A proline near the start of a helix marks the middle of our site, offering a small, rigid, nonpolar surface in a neighbourhood full of charges. It belongs to a bacterial HIT domain-containing protein, the target for a minibinder of 78 residues. None of these binders has been made or tested; every structure and every outcome is a computed prediction.

Here is the target, which may be one domain of the full protein: MHRKRDRVEANCIAPRSADREEGCIFCVINPDELVEEKELCYARTDRYPVTRGHTLVIPKRHVASYFDLHEPEVNAIHKMLSMTKKNLVEQDKTVTGFNVGVNVGKDAGQSIFHVHVHLIPRRKGDMENPQGGVRGVIPSKRTY

And here is the starting binder: MTLEEFNELYQYYAFYLADDIEDKEKKKKMLAFAREVRDKGVKEAPKNDEEVKEFAELLYAAKNDPEKLEELKKLVLQ

Predicted complex (target, then binder):
Amino acid sequence: MHRKRDRVEANCIAPRSADREEGCIFCVINPDELVEEKELCYARTDRYPVTRGHTLVIPKRHVASYFDLHEPEVNAIHKMLSMTKKNLVEQDKTVTGFNVGVNVGKDAGQSIFHVHVHLIPRRKGDMENPQGGVRGVIPSKRTY
Amino acid sequence: MTLEEFNELYQYYAFYLADDIEDKEKKKKMLAFAREVRDKGVKEAPKNDEEVKEFAELLYAAKNDPEKLEELKKLVLQ
């Protein structure tokens, strides 16, 4: 009980206060949505999941662009993605694939300027013709 | 790179490594080191990418070795 309360009260701690943005929903960890927390990043459920199990992996530091992540942050995010993928497959044997993606910049569809990497579980038959995957960011170019 | 840029990078390497430390006391020491880098900074910025790698390698070598971590702290922190 005490440790859980302490973690909730420290949910928005990045290494420095300048690494947070007031009003940014990703700078604060909501315990009801939290999947896993590490020193540099955390995983949470997506409020508007594309598929069941859609997870966001998010650095604790407020940084807008994936390309501005520090190397150890990239490494931590990759480990979190790997762990989350493993847990999703163990919990749900219908999961047979994943899309991993990040939107960088307004013109690529980024609406919250704090990095969030999407991990989207995929299952047989969840889309009629899934060929192309992330190419579908421009729907007319998905198939080739 | 600047001293400020390196201090940020180095503390983040320490935070990253702390996640892999199973022993609670050793983990606390690595987290404390990361905070000391943040608060005190290192004595001198690395001169080039090779020195950045050397600093990272020293920290990785100290991951589960509190004596090496204490030696590293004395060597690099202000």

That proline is the target's Pro72. The binder's first helix lies across it and reaches the target's loops on either side, with Arg16 toward one end and Glu39 and Leu40 toward the other. The binder's second helix also meets those loops. We compare each mutant with the best design so far, which we call the template.

We begin with histidine in place of the binder's Asp19, and the mutant ranks far lower. On the first helix, the aspartate rests against the target's Lys38 and Glu39 and hydrogen-bonds to the Glu39 backbone. With histidine, no reliable binding arrangement emerges. Two acids side by side look unfavorable, but the backbone bond may be worth more than the repulsion costs.

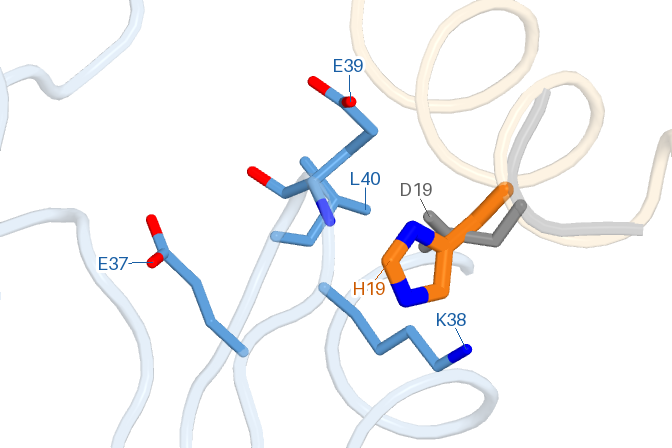
Histidine in place of binder Asp19, overlaid on the template's pose near target Lys38, Glu39 and Leu40, with the old side chain gray, the new one orange and target residues blue. Each close-up shows one of several predicted models, with close polar atoms joined by dashes; the text follows the consensus of the predictions, so the two can differ.

Next come histidines in place of both Tyr12 and Phe15 on the binder's first helix. Together they are predicted to be neutral. Tyr12 lies against the target's Leu40, Arg61, His70, Pro72 and Glu73, and Phe15 against Glu39 and Leu40. The mutant docks differently: His12 meets the target's Arg16 and hydrogen-bonds to Glu39, which His15 only grazes. A similar rank can therefore conceal a different interface. We keep the template.

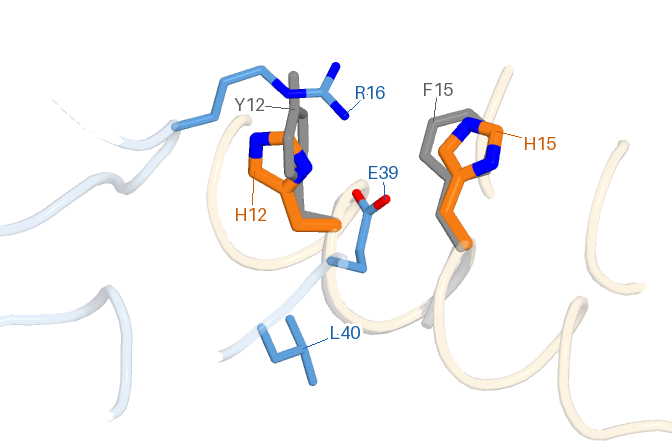
Histidines in place of binder Tyr12 and Phe15, with the old binder overlaid on the new pose, beside target Arg16, Glu39 and Leu40.

Aspartate in place of the binder's Lys24 is predicted to be tolerated, with essentially no change in rank. Neither side chain makes a lasting contact with the target from this spot on the second helix, which may be why reversing the charge matters so little. The lysine stays.

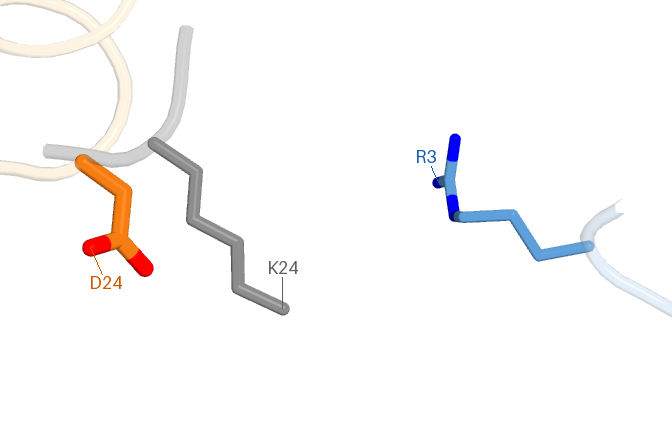
Aspartate in place of binder Lys24, with target Arg3.

With histidine in place of the binder's Leu9, predicted affinity is lower. Leucine reaches from the first helix to the target's Pro72, whereas histidine only brushes Glu71 and Pro72. The binder's Tyr12 also loses touch with the target's Arg61, and its Tyr13 loses a hydrogen bond to Glu71. The proline ring seems to prefer a nonpolar partner here.

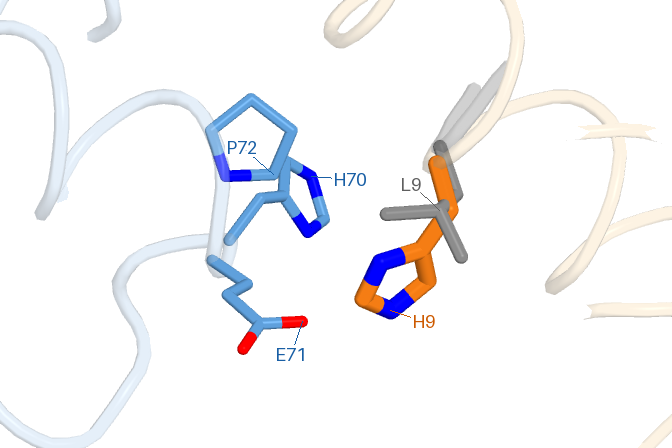
Histidine in place of binder Leu9, near target His70, Glu71 and Pro72.

One position along, tyrosine in place of the binder's Glu8 is predicted to be severely damaging. The glutamate forms a salt bridge with the target's Arg16 and both leans on and hydrogen-bonds to His70, despite the target's own Asp19 nearby. The mutant cannot be placed on the target with any confidence. A bulky, neutral ring is presumably a poor substitute for that charge pairing.

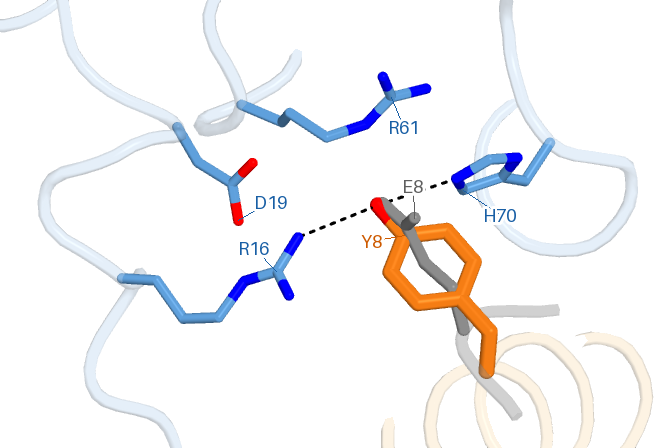
Tyrosine in place of binder Glu8, among target Arg16, Asp19, Arg61 and His70.

Now take leucine in place of the binder's Phe15. This replacement is predicted to be advantageous. Both side chains sit against the target's Glu39 and Leu40, so the partners alone do not explain the gain. Perhaps the smaller, more flexible leucine settles against this loop more comfortably than a flat ring. The Leu15 mutant becomes the template.

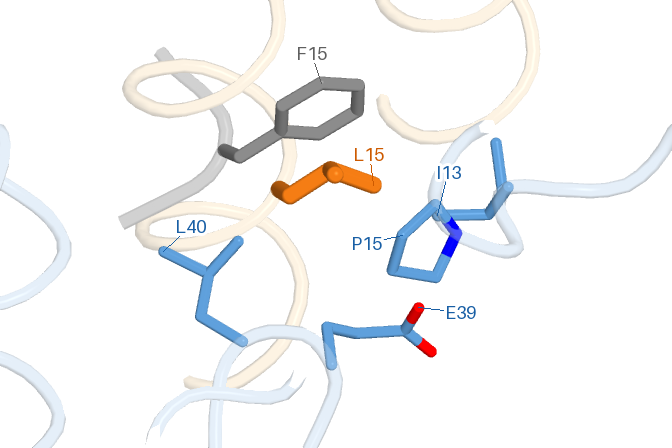
Leucine in place of binder Phe15, beside target Ile13, Pro15, Glu39 and Leu40.

On the binder's second helix, phenylalanine in place of Leu31 is inferior by the score. The ring touches the target's Glu39 just as leucine does. Elsewhere, though, the template's hydrogen bond from binder Tyr12 to target Asp19 disappears. The extra bulk may shift how the binder sits, and we retain leucine.

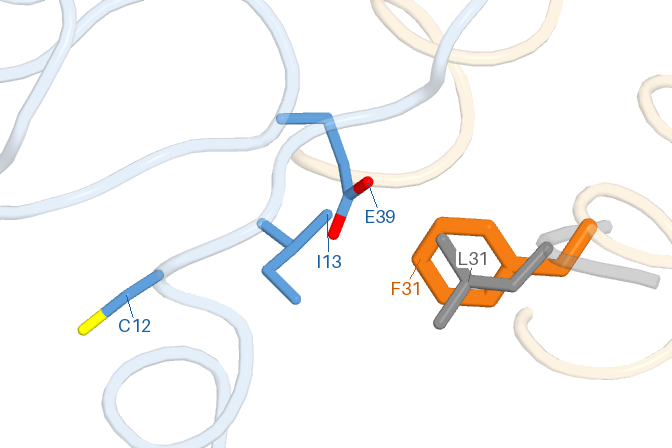
Phenylalanine in place of binder Leu31, near target Cys12, Ile13 and Glu39.

Leucine in place of the binder's Ala34 ranks far lower. The alanine, also on the second helix, has no persistent contact with the target, yet enlarging it leaves the complex without a dependable pose. One possibility is that there is too little room here for a larger side chain.

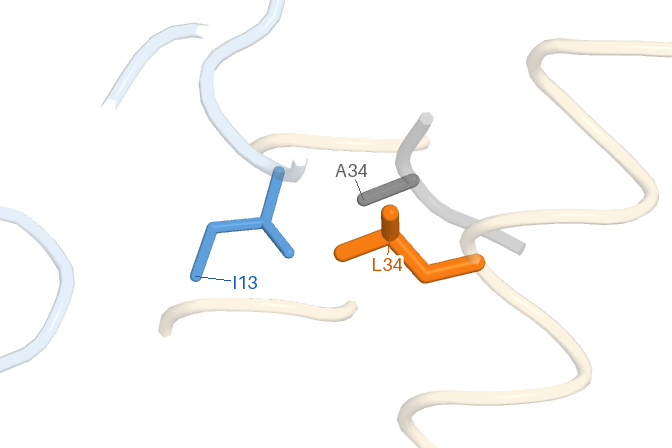
Leucine in place of binder Ala34, with target Ile13.

Isoleucine in place of the same Ala34 is predicted to be deleterious, though less severely. It does reach the target's Ile13, but the binder's Leu31 comes away from the target's Glu39. A new hydrophobic contact can thus accompany a net loss. Both results fit the idea of a cramped position, and alanine stays.

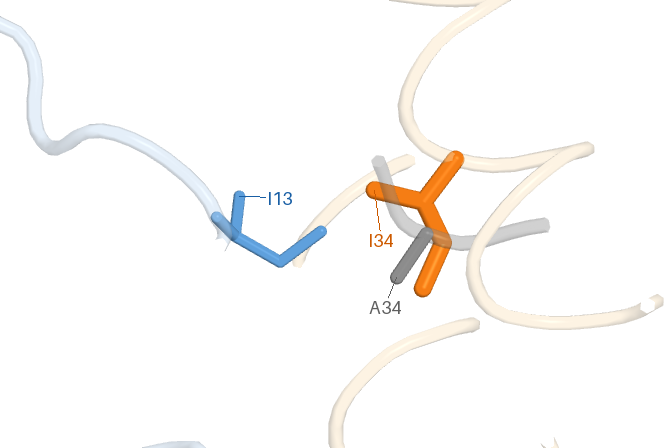
Isoleucine in place of binder Ala34, with target Ile13.

For leucine in place of the binder's Asp19, predicted affinity is much lower. As with histidine, no convincing pose is found. Leucine removes the like charge beside the target's Glu39, but its side chain cannot hydrogen-bond to that residue's backbone. The two replacements together suggest that this spot needs a compact hydrogen-bond acceptor.

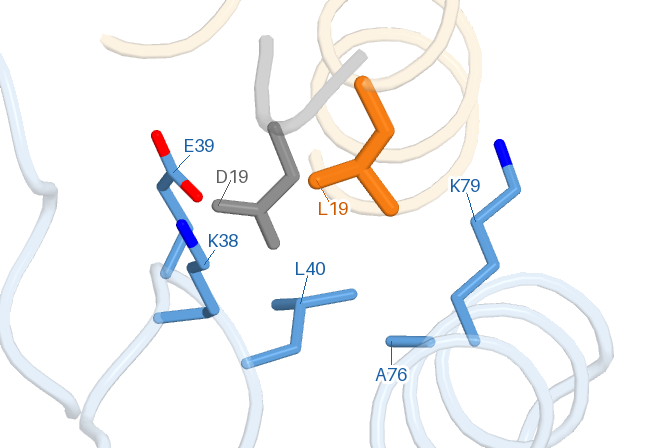
Leucine in place of binder Asp19, with target Lys38, Glu39, Leu40, Ala76 and Lys79.

We turn to isoleucine in place of the binder's Leu15, and it ranks lower. It still meets the target's Glu39 and Leu40, and the binder's Lys27 even gains a salt bridge to Glu39. However, binder Leu9 parts from target His70, and binder Tyr12 loses its hydrogen bond to target Asp19. Isoleucine branches right beside the backbone, which may disturb the seating of the first helix.

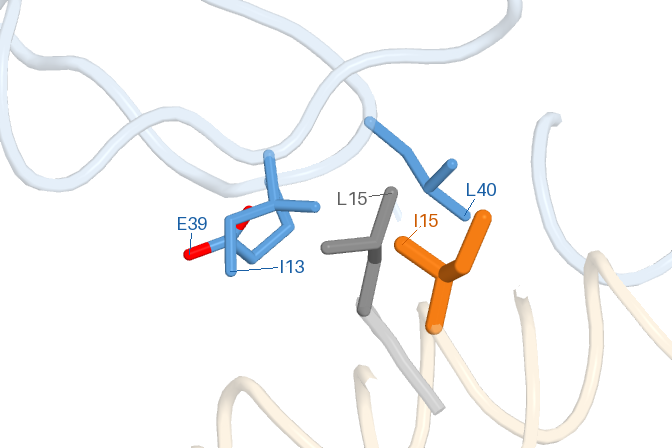
Isoleucine in place of binder Leu15, beside target Ile13, Glu39 and Leu40.

Glutamine in place of the binder's Tyr12 is superior by the score. It gives up tyrosine's hydrogen bond to the target's Asp19 and its contact with Arg61, while staying against Leu40, His70, Pro72 and Glu73. It also makes new hydrogen bonds to His70 and Glu73. An amide can both donate and accept such bonds, which plausibly suits this partly polar patch. The template now carries Gln12 along with Leu15.

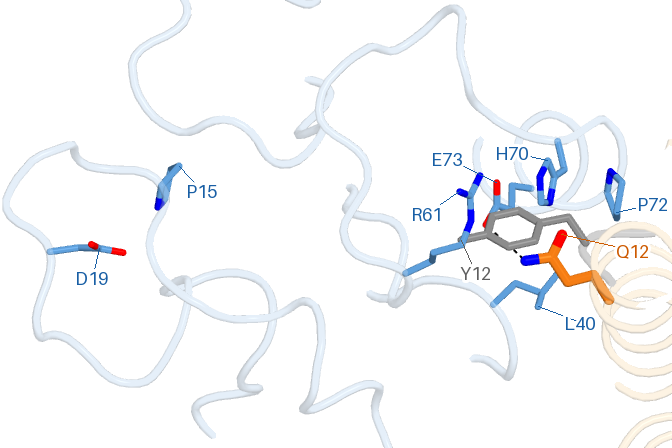
Glutamine in place of binder Tyr12, among target Asp19, Leu40, Arg61, His70, Pro72 and Glu73.

Glutamate in place of the binder's Lys28 is predicted to be damaging. Neither residue engages the target steadily from this position on the second helix, and the only contact change is that binder Glu8 gains a touch on target His70. That leaves the loss unexplained, and we keep the lysine.

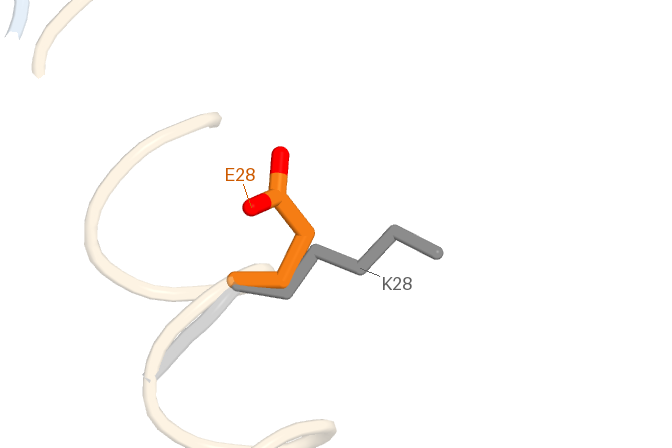
Glutamate in place of binder Lys28, with the old binder overlaid on the new pose and no target residue close enough to draw.

The next mutant combines alanine in place of the binder's Gln11 with aspartate in place of its Glu22, and the pair is predicted to be beneficial. Position 11 is on the first helix and position 22 is in the loop that follows. Neither holds a contact with the target, before or after. The effect might lie within the binder, since alanine favors helices and aspartate often suits turns, but we cannot credit either replacement separately. Both enter the template.

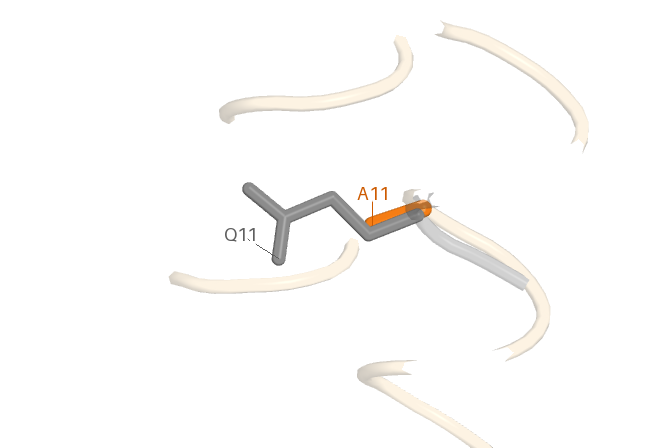
Alanine in place of binder Gln11, with the old binder overlaid on the new pose and no target residue within drawing range.

With glutamate in place of the binder's Arg38, the mutant is far inferior by the score. From the second helix, arginine hydrogen-bonds to the backbone of the target's Ala14 and lies along Arg16. Glutamate loses that bond and makes only glancing contact with Arg16. An acid facing an arginine sounds attractive, but it cannot donate a hydrogen bond to a backbone carbonyl, and that is probably the job here.

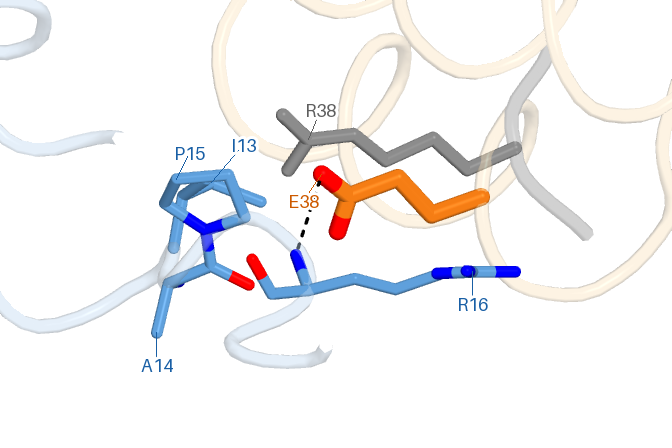
Glutamate in place of binder Arg38, beside target Ile13, Ala14, Pro15 and Arg16.

Lysine in place of that same Arg38 also ranks far lower. It keeps the positive charge but bonds to the backbone of the target's Ser17 instead of Ala14. Meanwhile binder Glu8 loses its salt bridge and packing with target Arg16, and binder Leu15 loses its contact with target Ile13. Charge alone is evidently insufficient. Arginine's reach and flat guanidinium group may be what keeps this loop in register with the binder.

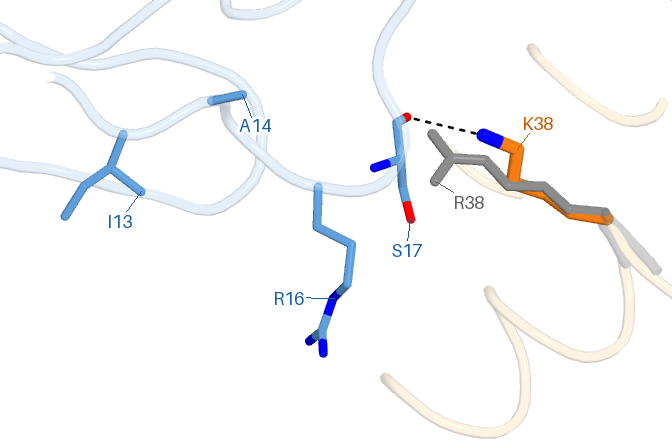
Lysine in place of binder Arg38, near target Ile13, Ala14, Arg16 and Ser17.

Isoleucine in place of the binder's Leu15 comes up again on the present template, and predicted affinity is much lower. Both isomers touch the target's Ile13, Glu39 and Leu40. The mutant even adds a salt bridge from binder Lys27 to target Glu39, and a hydrogen bond from binder Arg35 to the backbone of target Cys12. These contacts do not account for the drop, but leucine has now outranked isoleucine in two backgrounds, which points to side-chain shape.

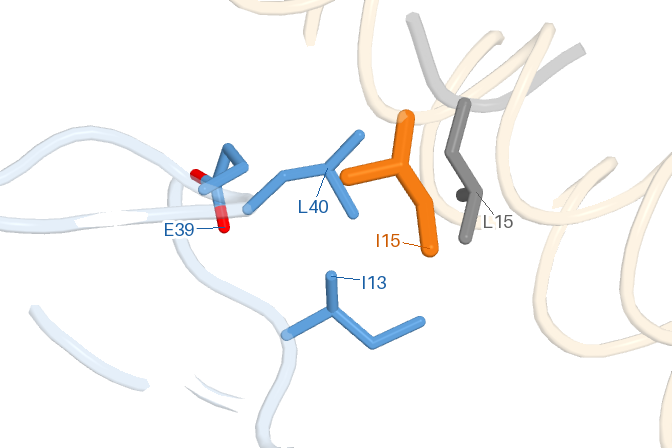
Isoleucine in place of binder Leu15 in the updated template, with target Ile13, Glu39 and Leu40.

Now we pair arginine in place of the binder's Leu15 with isoleucine in place of its Tyr16. The combination is predicted to be strongly deleterious. In the template, Leu15 covers the target's Ile13, Glu39 and Leu40, while Tyr16 runs along Pro72, Asn75, Ala76 and Lys79 and hydrogen-bonds to that lysine. The mutant has no trustworthy pose. A charge against nonpolar residues could be responsible, as could the missing ring and hydroxyl, and we cannot separate them.

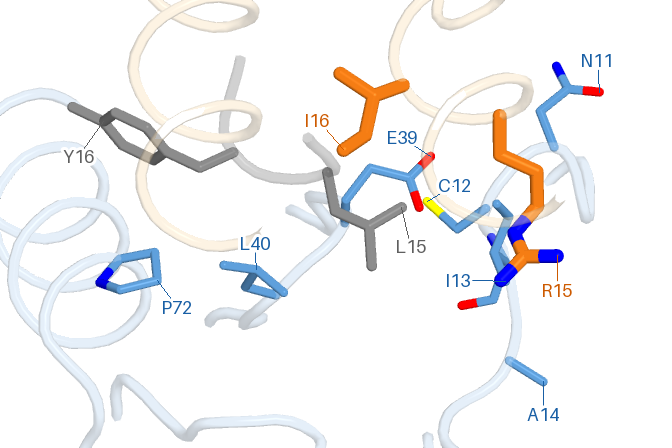
Arginine and isoleucine in place of binder Leu15 and Tyr16, overlaid on the template's pose near target Ile13, Glu39, Leu40 and Pro72.

Tyrosine in place of the binder's Gln12, together with glutamate in place of its Asn64, ranks lower. Tyrosine regains the target's Arg61 but lacks glutamine's hydrogen bonds to His70 and Glu73. Position 64, in a binder loop, stays clear of the target with either residue. The result agrees with the earlier preference for glutamine, although the loop replacement may contribute.

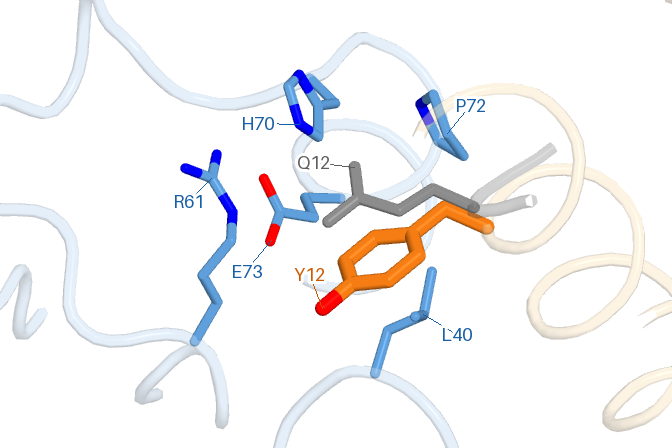
Tyrosine in place of binder Gln12, among target Leu40, Arg61, His70, Pro72 and Glu73.

Our best design, then, is the template with alanine in place of Gln11, glutamine in place of Tyr12, leucine in place of Phe15 and aspartate in place of Glu22. It ranks far higher than the starting binder, and its interface is predicted with confidence.

Its sequence is: MTLEEFNELYAQYALYLADDIDDKEKKKKMLAFAREVRDKGVKEAPKNDEEVKEFAELLYAAKNDPEKLEELKKLVLQ

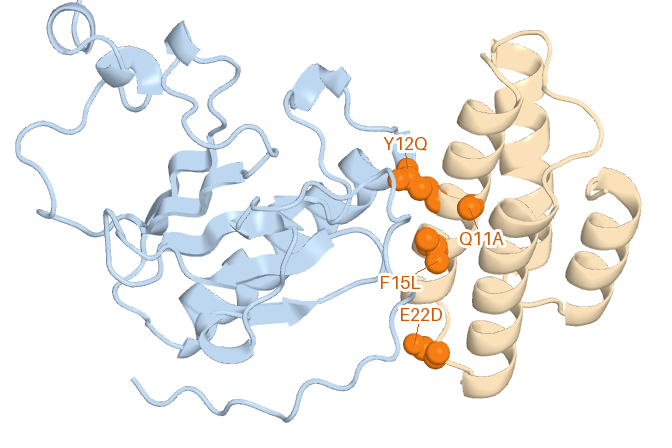
The whole final complex, with the target pale blue, the binder pale orange and the side chains that differ from the start as orange spheres.

So what does this target want from a binder? Around the target's Pro72, the predictions favor a nonpolar leucine at binder position 9 and a glutamine at 12 that hydrogen-bonds to His70 and Glu73. The binder's Tyr13 and Tyr16 complete that patch, bonding to the target's Glu71 and Lys79 respectively, though neither is varied alone. Against the target's Ile13, Glu39 and Leu40, the preferred residue is leucine at binder position 15, supported by another at 31.

At the edges, the predictions favor specific polar partners. The target's Arg16 pairs with the binder's Glu8, joined in the final model by Glu4. The binder's Asp19 holds the backbone of the target's Glu39, and its Arg38 holds the backbone of the target's Ala14.

The same predictions argue against giving up the acids at binder positions 8 and 19, trading Arg38 even for lysine, putting histidine at 9 or isoleucine at 15, and adding bulk at 31 or 34. They also caution against glutamate at 28, even though it makes no steady contact. Throughout, the modelled interface seems to reward a close fit and well-placed hydrogen bonds more than sheer side-chain size.